Scientist: The target is a cupin domain-containing protein from Pseudomonas.

Target sequence: ILQEKPTQIVYKANELIDISDGAVTMKLVGRAHPSRAIAFLNEIYPPGADTGEEMLTHEGEETGILVEGRLELVVGMETFILEAGDSYYFESTKPHRFRNPFDAPARLISAATPANF

Starting nanobody, numbered sequentially: QVQLVEYGGGSVQAGGYLRLSCVASGSTIIKRFVGWYRQAPGKERELVASINSRGNTYYADSVKGRFTISRDNAKNTVYLQMNSLKPEDTAVYYCAALPRPRWAPPYWGQGTQVTVSS

A model of the two together, with the target as the first chain:
């Protein structure tokens, strides 16, 4: 079996690629290349940050665990408030949106397939 | 329709320089996340430099200090200045733009060949 050779297994916090968009900080684990199966991210939502006005929809599945703060998640027509320790799983083709309407930062560790970058 | 087109590839001797351009049409997508990738024959495509919507940059260790990424929003263009080129930099260079990092697939250019002879 031909094996691709990532030269690095462990990534230090300052080695994550910063793919932040708008107010949401997003740091990507690993080298960004199109052959990865998993996008794995360290995300920070400051107070008031969101994923945008439009609901997200895309191929794949996504899951995450909120490790700090509180975060609003809308999937389809349902609204959820995640608290630290809560996790989610859904098919990404369902319309979805994340928002921090609260007054403290939220930190989300998330994974999605397929990896797009 | 969104298109990305790379310019500026070519042949150069080791120690030389080239400047690549990634010109977008049909969108202002280069204002978000844009990366320059390269792929040598038989090798995995690798990210060599990127710039995000906040202007923060990333460089692979193999090019740090020699390559500089920059963006000109007025020209809808992202550049890669490549200095002190080495034969190991020989590859097809692609630009990619992410309309929504994490949540949408990238648009890719067709690639431009860079060849560095010793």
């Amino acid at each position: 079996i031909l094996q691709e050779k990532p030269t690095q297994i462990v990534y230090k916090a300052n080695e994550l690629i910063d793919i932040s968009d708008g107010a949401v900080t997003m740091k990507l684990v690993g080298r960004a290349h199109p052959s990865r199966a998993i996008a794995f991210l360290n995300e920070i939502y400051p107070p008031g940050a969101d994923t945008g006005e439009e609901m997200l929809t895309h191929e794949g599945e996504e899951t995450g665990i909120l490790v700090e703060g509180r975060l609003e998640l809308v999937v389809g027509m349902e609204t959820f408030i995640l608290e630290a320790g809560d996790s989610y799983y859904f098919e990404s083709t369902k319309p979805h949106r994340f928002r921090n309407p609260f007054d403290a930062p939220a930190r989300l560790i998330s994974a999605a397939t397929p990896a797009n970058f | 329709q969104v298109q990305l087109v790379e310019y500026g590839g070519g042949s150069v001797q080791a120690g030389g320089y080239l400047r690549l351009s990634c010109v977008a049409s049909g969108s202002t997508i280069i204002k978000r996340f844009v990366g320059w990738y390269r792929q040598a024959p038989g090798k995995e495509r690798e990210l060599v430099a990127s710039i995000n919507s906040r202007g923060n940059t990333y460089y692979a260790d193999s090019v740090k200090g020699r390559f500089t990424i920059s963006r000109d929003n007025a020209k809808n263009t992202v550049y890669l200045q490549m200095n002190s080129l080495k034969p190991e930099d020989t590859a097809v260079y692609y630009c990619a733009a992410l309309p929504r990092p994490r949540w949408a697939p990238p648009y890719w250019g067709q690639g431009t060949q860079v060849t560095v002879s010793s």

Colleague: All the structures and binding outcomes here are computed, not measured.

Scientist: What happens with threonine in place of Arg32 in the binder's CDR1 and isoleucine in place of Arg54 in CDR2?

Colleague: It is a predicted loss, so the starting design remains the template, our running best. Arg32 forms a salt bridge with target Asp21, while Arg54 hydrogen-bonds to Thr25 and the target backbone from Gly22 to Val24. Neither shorter, uncharged replacement keeps a steady contact.

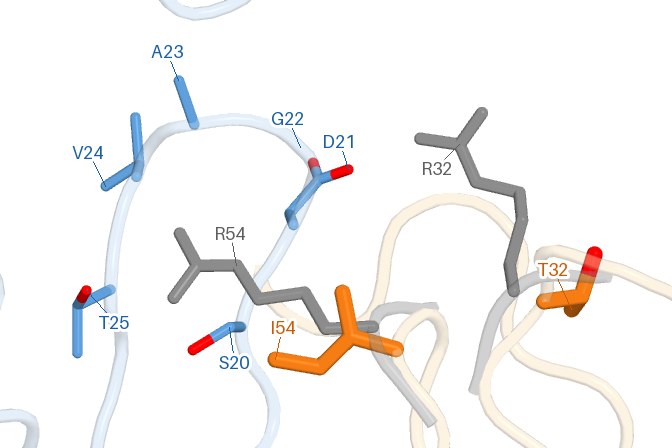
Isoleucine at 54 and threonine at 32 near target Ser20 to Thr25, with old side chains gray, new ones orange and target residues blue. Throughout, dashed lines are the polar contacts of just the one model drawn; the text goes by what most predictions agree on, which may be fewer bonds.

Scientist: And aspartate in place of Asn52 in CDR2, with leucine in place of Pro105 in CDR3?

Colleague: That scores below the template. Asn52 hydrogen-bonds to target Asp18, whereas aspartate brings a like charge close, probably causing repulsion. Either residue at 105 only grazes target Asn116.

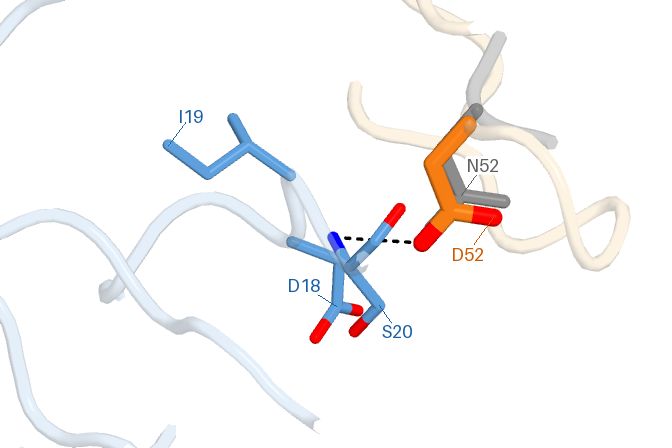
Aspartate at 52 with target Asp18, Ile19 and Ser20.

Scientist: What about serine in place of Asn56 in CDR2 and glycine in place of Ala104 in CDR3?

Colleague: Predicted affinity is about level, so the template stays. Serine gives up the hydrogen bond to target Asp18, suggesting that bond is dispensable. Position 104 makes only glancing contact either way.

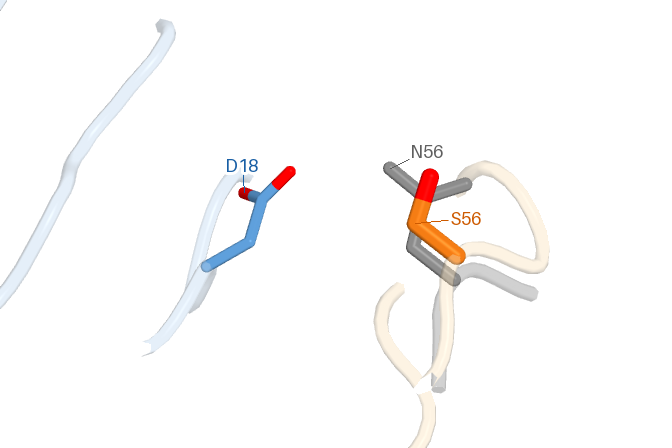
Serine at 56 with target Asp18.

Scientist: Suppose we put phenylalanine in place of both Arg54 and CDR3's Leu98?

Colleague: The score hardly moves, and neither is kept. Phe98 rests against target Phe117, as leucine does. Phe54 still meets target Ser20 but loses arginine's hydrogen bonds, which may matter less than they appear to.

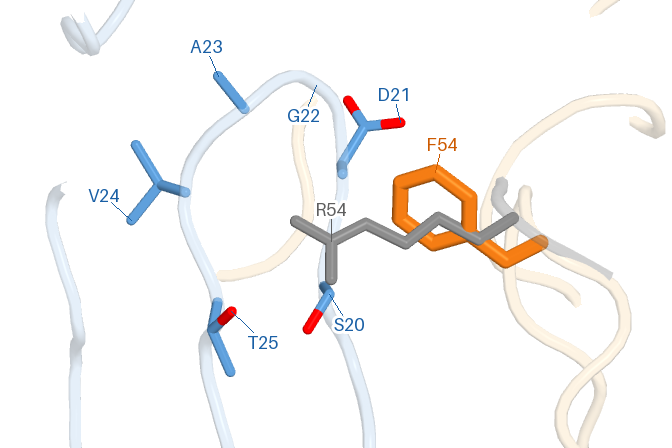
Phenylalanine at 54 near target Ser20 to Thr25.

Scientist: How does asparagine in place of Tyr58 in CDR2 fare, with threonine in place of Pro99 in CDR3?

Colleague: This step brings a predicted gain and becomes the template. Asn58 keeps tyrosine's contact with target Ile17 and adds hydrogen bonds to the backbone of Leu16 and Asp18, a job that suits a small amide. Position 99 has no steady contact before or after, but could influence loop shape, so the credit can't be divided.

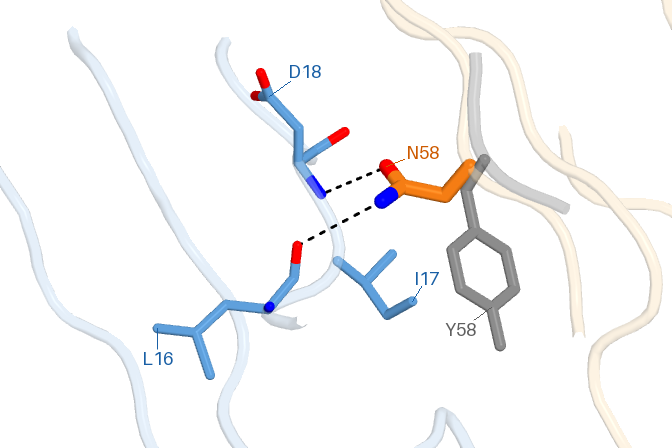
Asparagine at 58 with target Leu16, Ile17 and Asp18.

Scientist: Now valine in place of Phe33 in CDR1, and leucine in place of Pro101 in CDR3?

Colleague: Predicted affinity is much lower. Val33 keeps target Ile19 but trades Ile17 for Phe117. Leu101 keeps target Thr51, leaves Leu56 and reaches Asp21, Val24 and Met26. Losing the aromatic ring or proline's rigidity could be responsible.

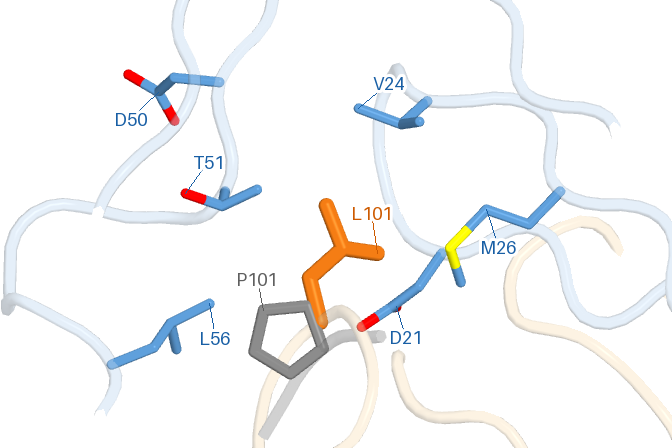
Leucine at 101 among target Asp21, Val24, Met26, Thr51 and Leu56.

Scientist: What does lysine in place of Asn58 do alone?

Colleague: It scores below the template. Lysine hydrogen-bonds to the target backbone at Asn14 and Leu16, but lets go of Ile17 and Asp18. The long, positive side chain seems a poorer fit here.

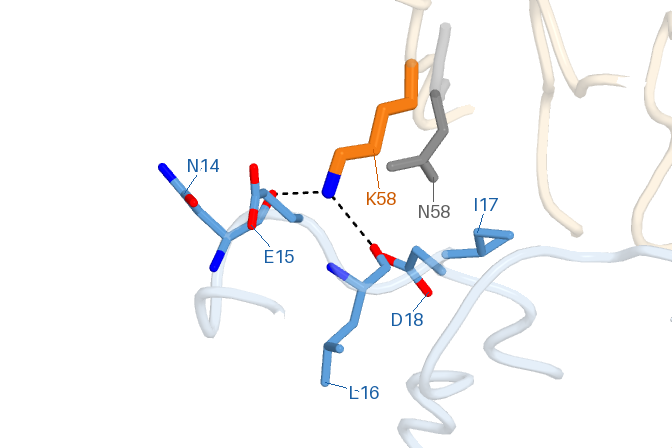
Lysine at 58 beside target Asn14 to Asp18.

Scientist: And aspartate in place of Asn58?

Colleague: There is essentially no predicted change, so asparagine stays. Aspartate exchanges the backbone bonds and Ile17 contact for a salt bridge with target Arg31, apparently an even trade.

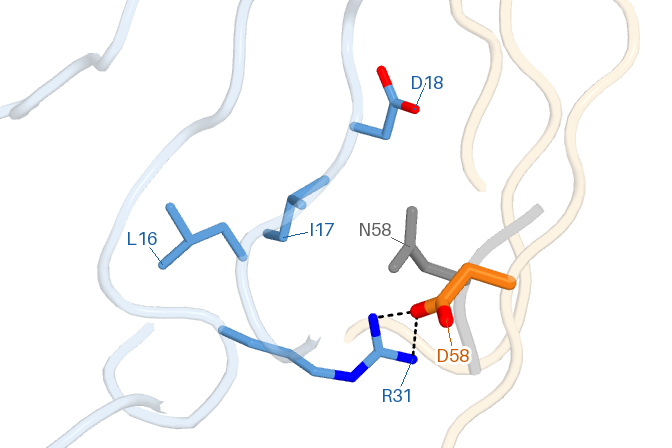
Aspartate at 58 with target Leu16, Ile17, Asp18 and Arg31.

Scientist: What of serine in place of Asn52, with phenylalanine in place of Trp103 in CDR3?

Colleague: The pair scores above the template and is carried forward. Ser52 keeps a hydrogen bond to target Asp18, though not the one to its backbone. Phe103 lies against target Ala39, Leu41, Glu62 and Ser110 to Ala112, as tryptophan does, but no longer meets Phe40 or His58. The smaller ring may sit more comfortably against these strands, though neither replacement is tested alone.

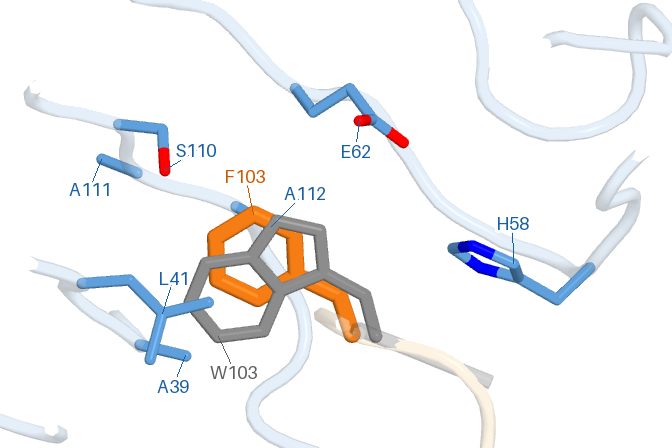
Phenylalanine at 103 among target Ala39, Leu41, His58, Glu62 and Ser110 to Ala112.

Scientist: What follows from threonine in place of Arg54 and tryptophan in place of Phe103?

Colleague: A large predicted loss. Threonine drops the hydrogen bonds to target Ser20 and Thr25. Tryptophan regains target Phe40 and His58 but loses Glu62 and Ser110. Since phenylalanine is tolerated at 54, I suspect the bulkier ring at 103, without being able to isolate it.

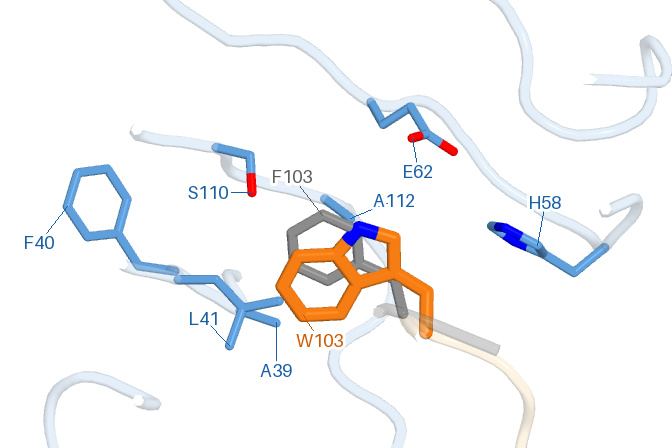
Tryptophan at 103 among target Ala39 to Leu41, His58, Glu62, Ser110 and Ala112.

Scientist: How about valine in place of Asn58 and histidine in place of Arg102 in CDR3?

Colleague: The design falls far below the template. Valine preserves the contact with target Ile17. Arg102 makes salt bridges with target Glu43 and Glu62 and hydrogen bonds to Tyr88 and Ser110; of these partners, histidine bonds only to the glutamates. Shorter and mostly neutral, it probably serves this acidic site poorly.

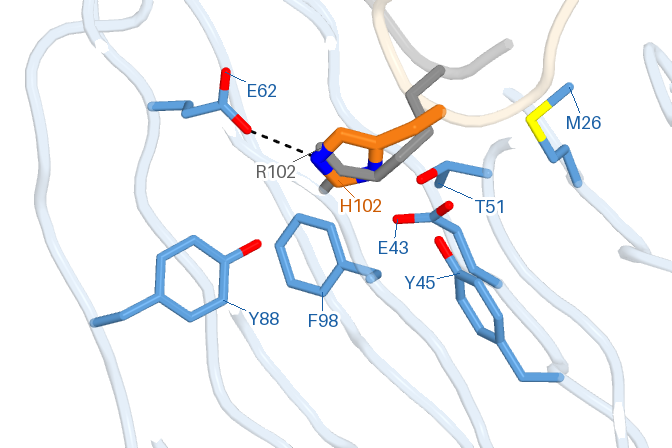
Histidine at 102 with target Glu43, Thr51, Glu62, Tyr88 and Phe98.

Scientist: And threonine in place of Ser52, with leucine in place of Phe103?

Colleague: Here predicted affinity is far lower. Thr52 touches target Asp18 without serine's hydrogen bond. Leu103 keeps target Leu41 and Ala112 but loses Ala39, Glu62, Ser110 and Ala111, so it may underfill the space that the flat ring occupies.

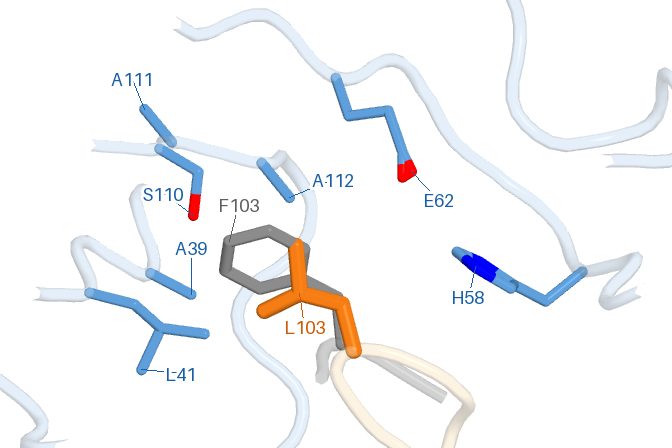
Leucine at 103 among target Ala39, Leu41, Glu62 and Ser110 to Ala112.

Scientist: What if threonine goes in place of Ser53 in CDR2, and tryptophan in place of Phe103?

Colleague: The predicted loss is large. Threonine retains serine's hydrogen bond to the backbone of target Ser20, but tryptophan abandons phenylalanine's contacts and rests only against target His58. Both pairs that restore tryptophan do poorly, which suggests it doesn't suit this template.

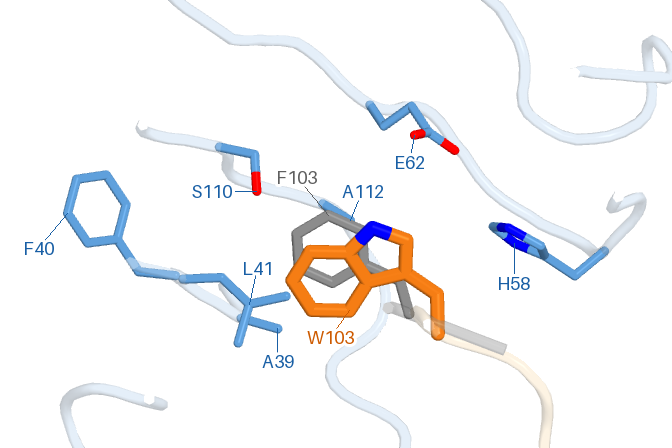
Tryptophan at 103 with target Ala39, Leu41, His58, Glu62 and Ser110.

Scientist: Then lysine in place of both Arg54 and CDR3's Arg100?

Colleague: That scores about even with the template, which stays. Lys54 loses the hydrogen bonds to target Ser20 and Thr25. Lys100 keeps target Leu56 but drops the bond to Thr57's backbone. Neither arginine looks essential.

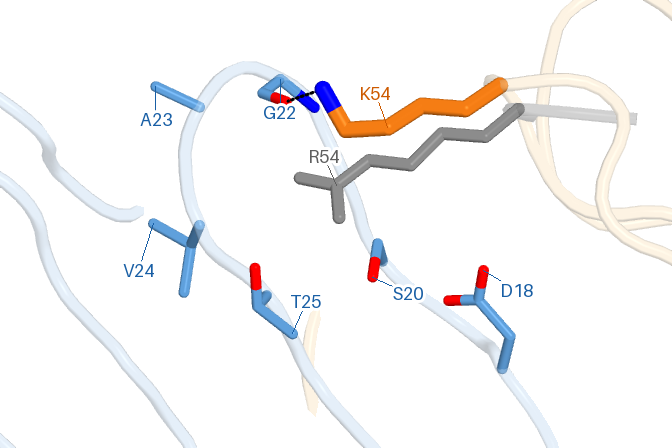
Lysine at 54 near target Asp18, Ser20 and Gly22 to Thr25.

Scientist: What about just alanine in place of Pro101?

Colleague: Predicted affinity is lower. Proline nestles against target Asp21, Met26, Thr51 and Leu56, while alanine holds no steady contact. The ring probably supplies both a close fit and loop stiffness.

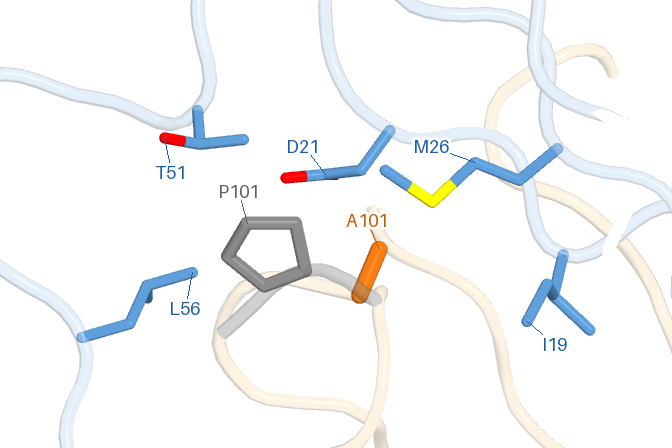
Alanine at 101 near target Ile19, Asp21, Met26, Thr51 and Leu56.

Scientist: And threonine in place of Ser50 in CDR2, with tyrosine in place of Arg100?

Colleague: Together they give a predicted loss. Thr50 makes firmer contact with target Ile17. Tyr100 keeps target Leu56 and loses the bond to Thr57's backbone, but so does lysine without evident cost, so these contacts don't explain the result.

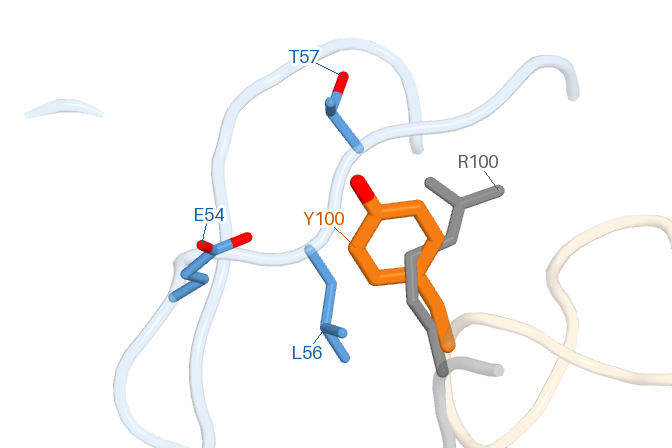
Tyrosine at 100 with target Glu54, Leu56 and Thr57.

Scientist: How does glutamine in place of Arg100 compare?

Colleague: Predicted affinity is higher, and this becomes the template. Glutamine keeps both the contact with target Leu56 and the bond to Thr57's backbone, so positive charge seems unnecessary. Elsewhere, binder Phe33 gains target Phe117 while binder Ser52 loses its hydrogen bond to target Asp18; the contacts offer no clear cause.

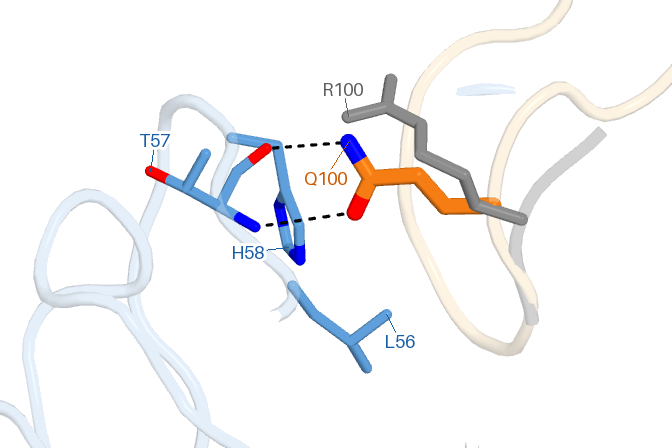
Glutamine at 100 with target Leu56, Thr57 and His58.

Scientist: Which design is best overall?

Colleague: That one, which scores far above the start with a confidently predicted interface. It carries Ser52, Asn58, Thr99, Gln100 and Phe103.

Its sequence: QVQLVEYGGGSVQAGGYLRLSCVASGSTIIKRFVGWYRQAPGKERELVASISSRGNTNYADSVKGRFTISRDNAKNTVYLQMNSLKPEDTAVYYCAALTQPRFAPPYWGQGTQVTVSS

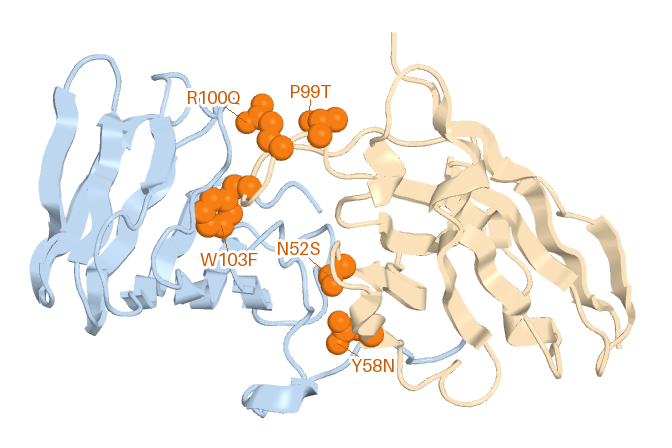
The final complex, with the target pale blue, the binder pale orange and side chains that differ from the start as orange spheres.

Scientist: So what does this target want from a binder?

Colleague: The predictions favor a CDR3 with Gln100 beside target Leu56 and Thr57, Pro101 against Met26 and Thr51, Arg102 pairing with Glu43 and Glu62, and Phe103 against Ala39, Leu41 and Ser110 to Ala112. Along target Leu16 to Ile19, they favor small polar side chains at binder positions 52 and 58, and probably an aromatic ring at 33. Binder positions 54 and 56 appear more forgiving.

They disfavor lysine at 58 and alanine at 101. On the weaker evidence of paired replacements, they also count against negative charge at 52, histidine at 102, and leucine or tryptophan at 103.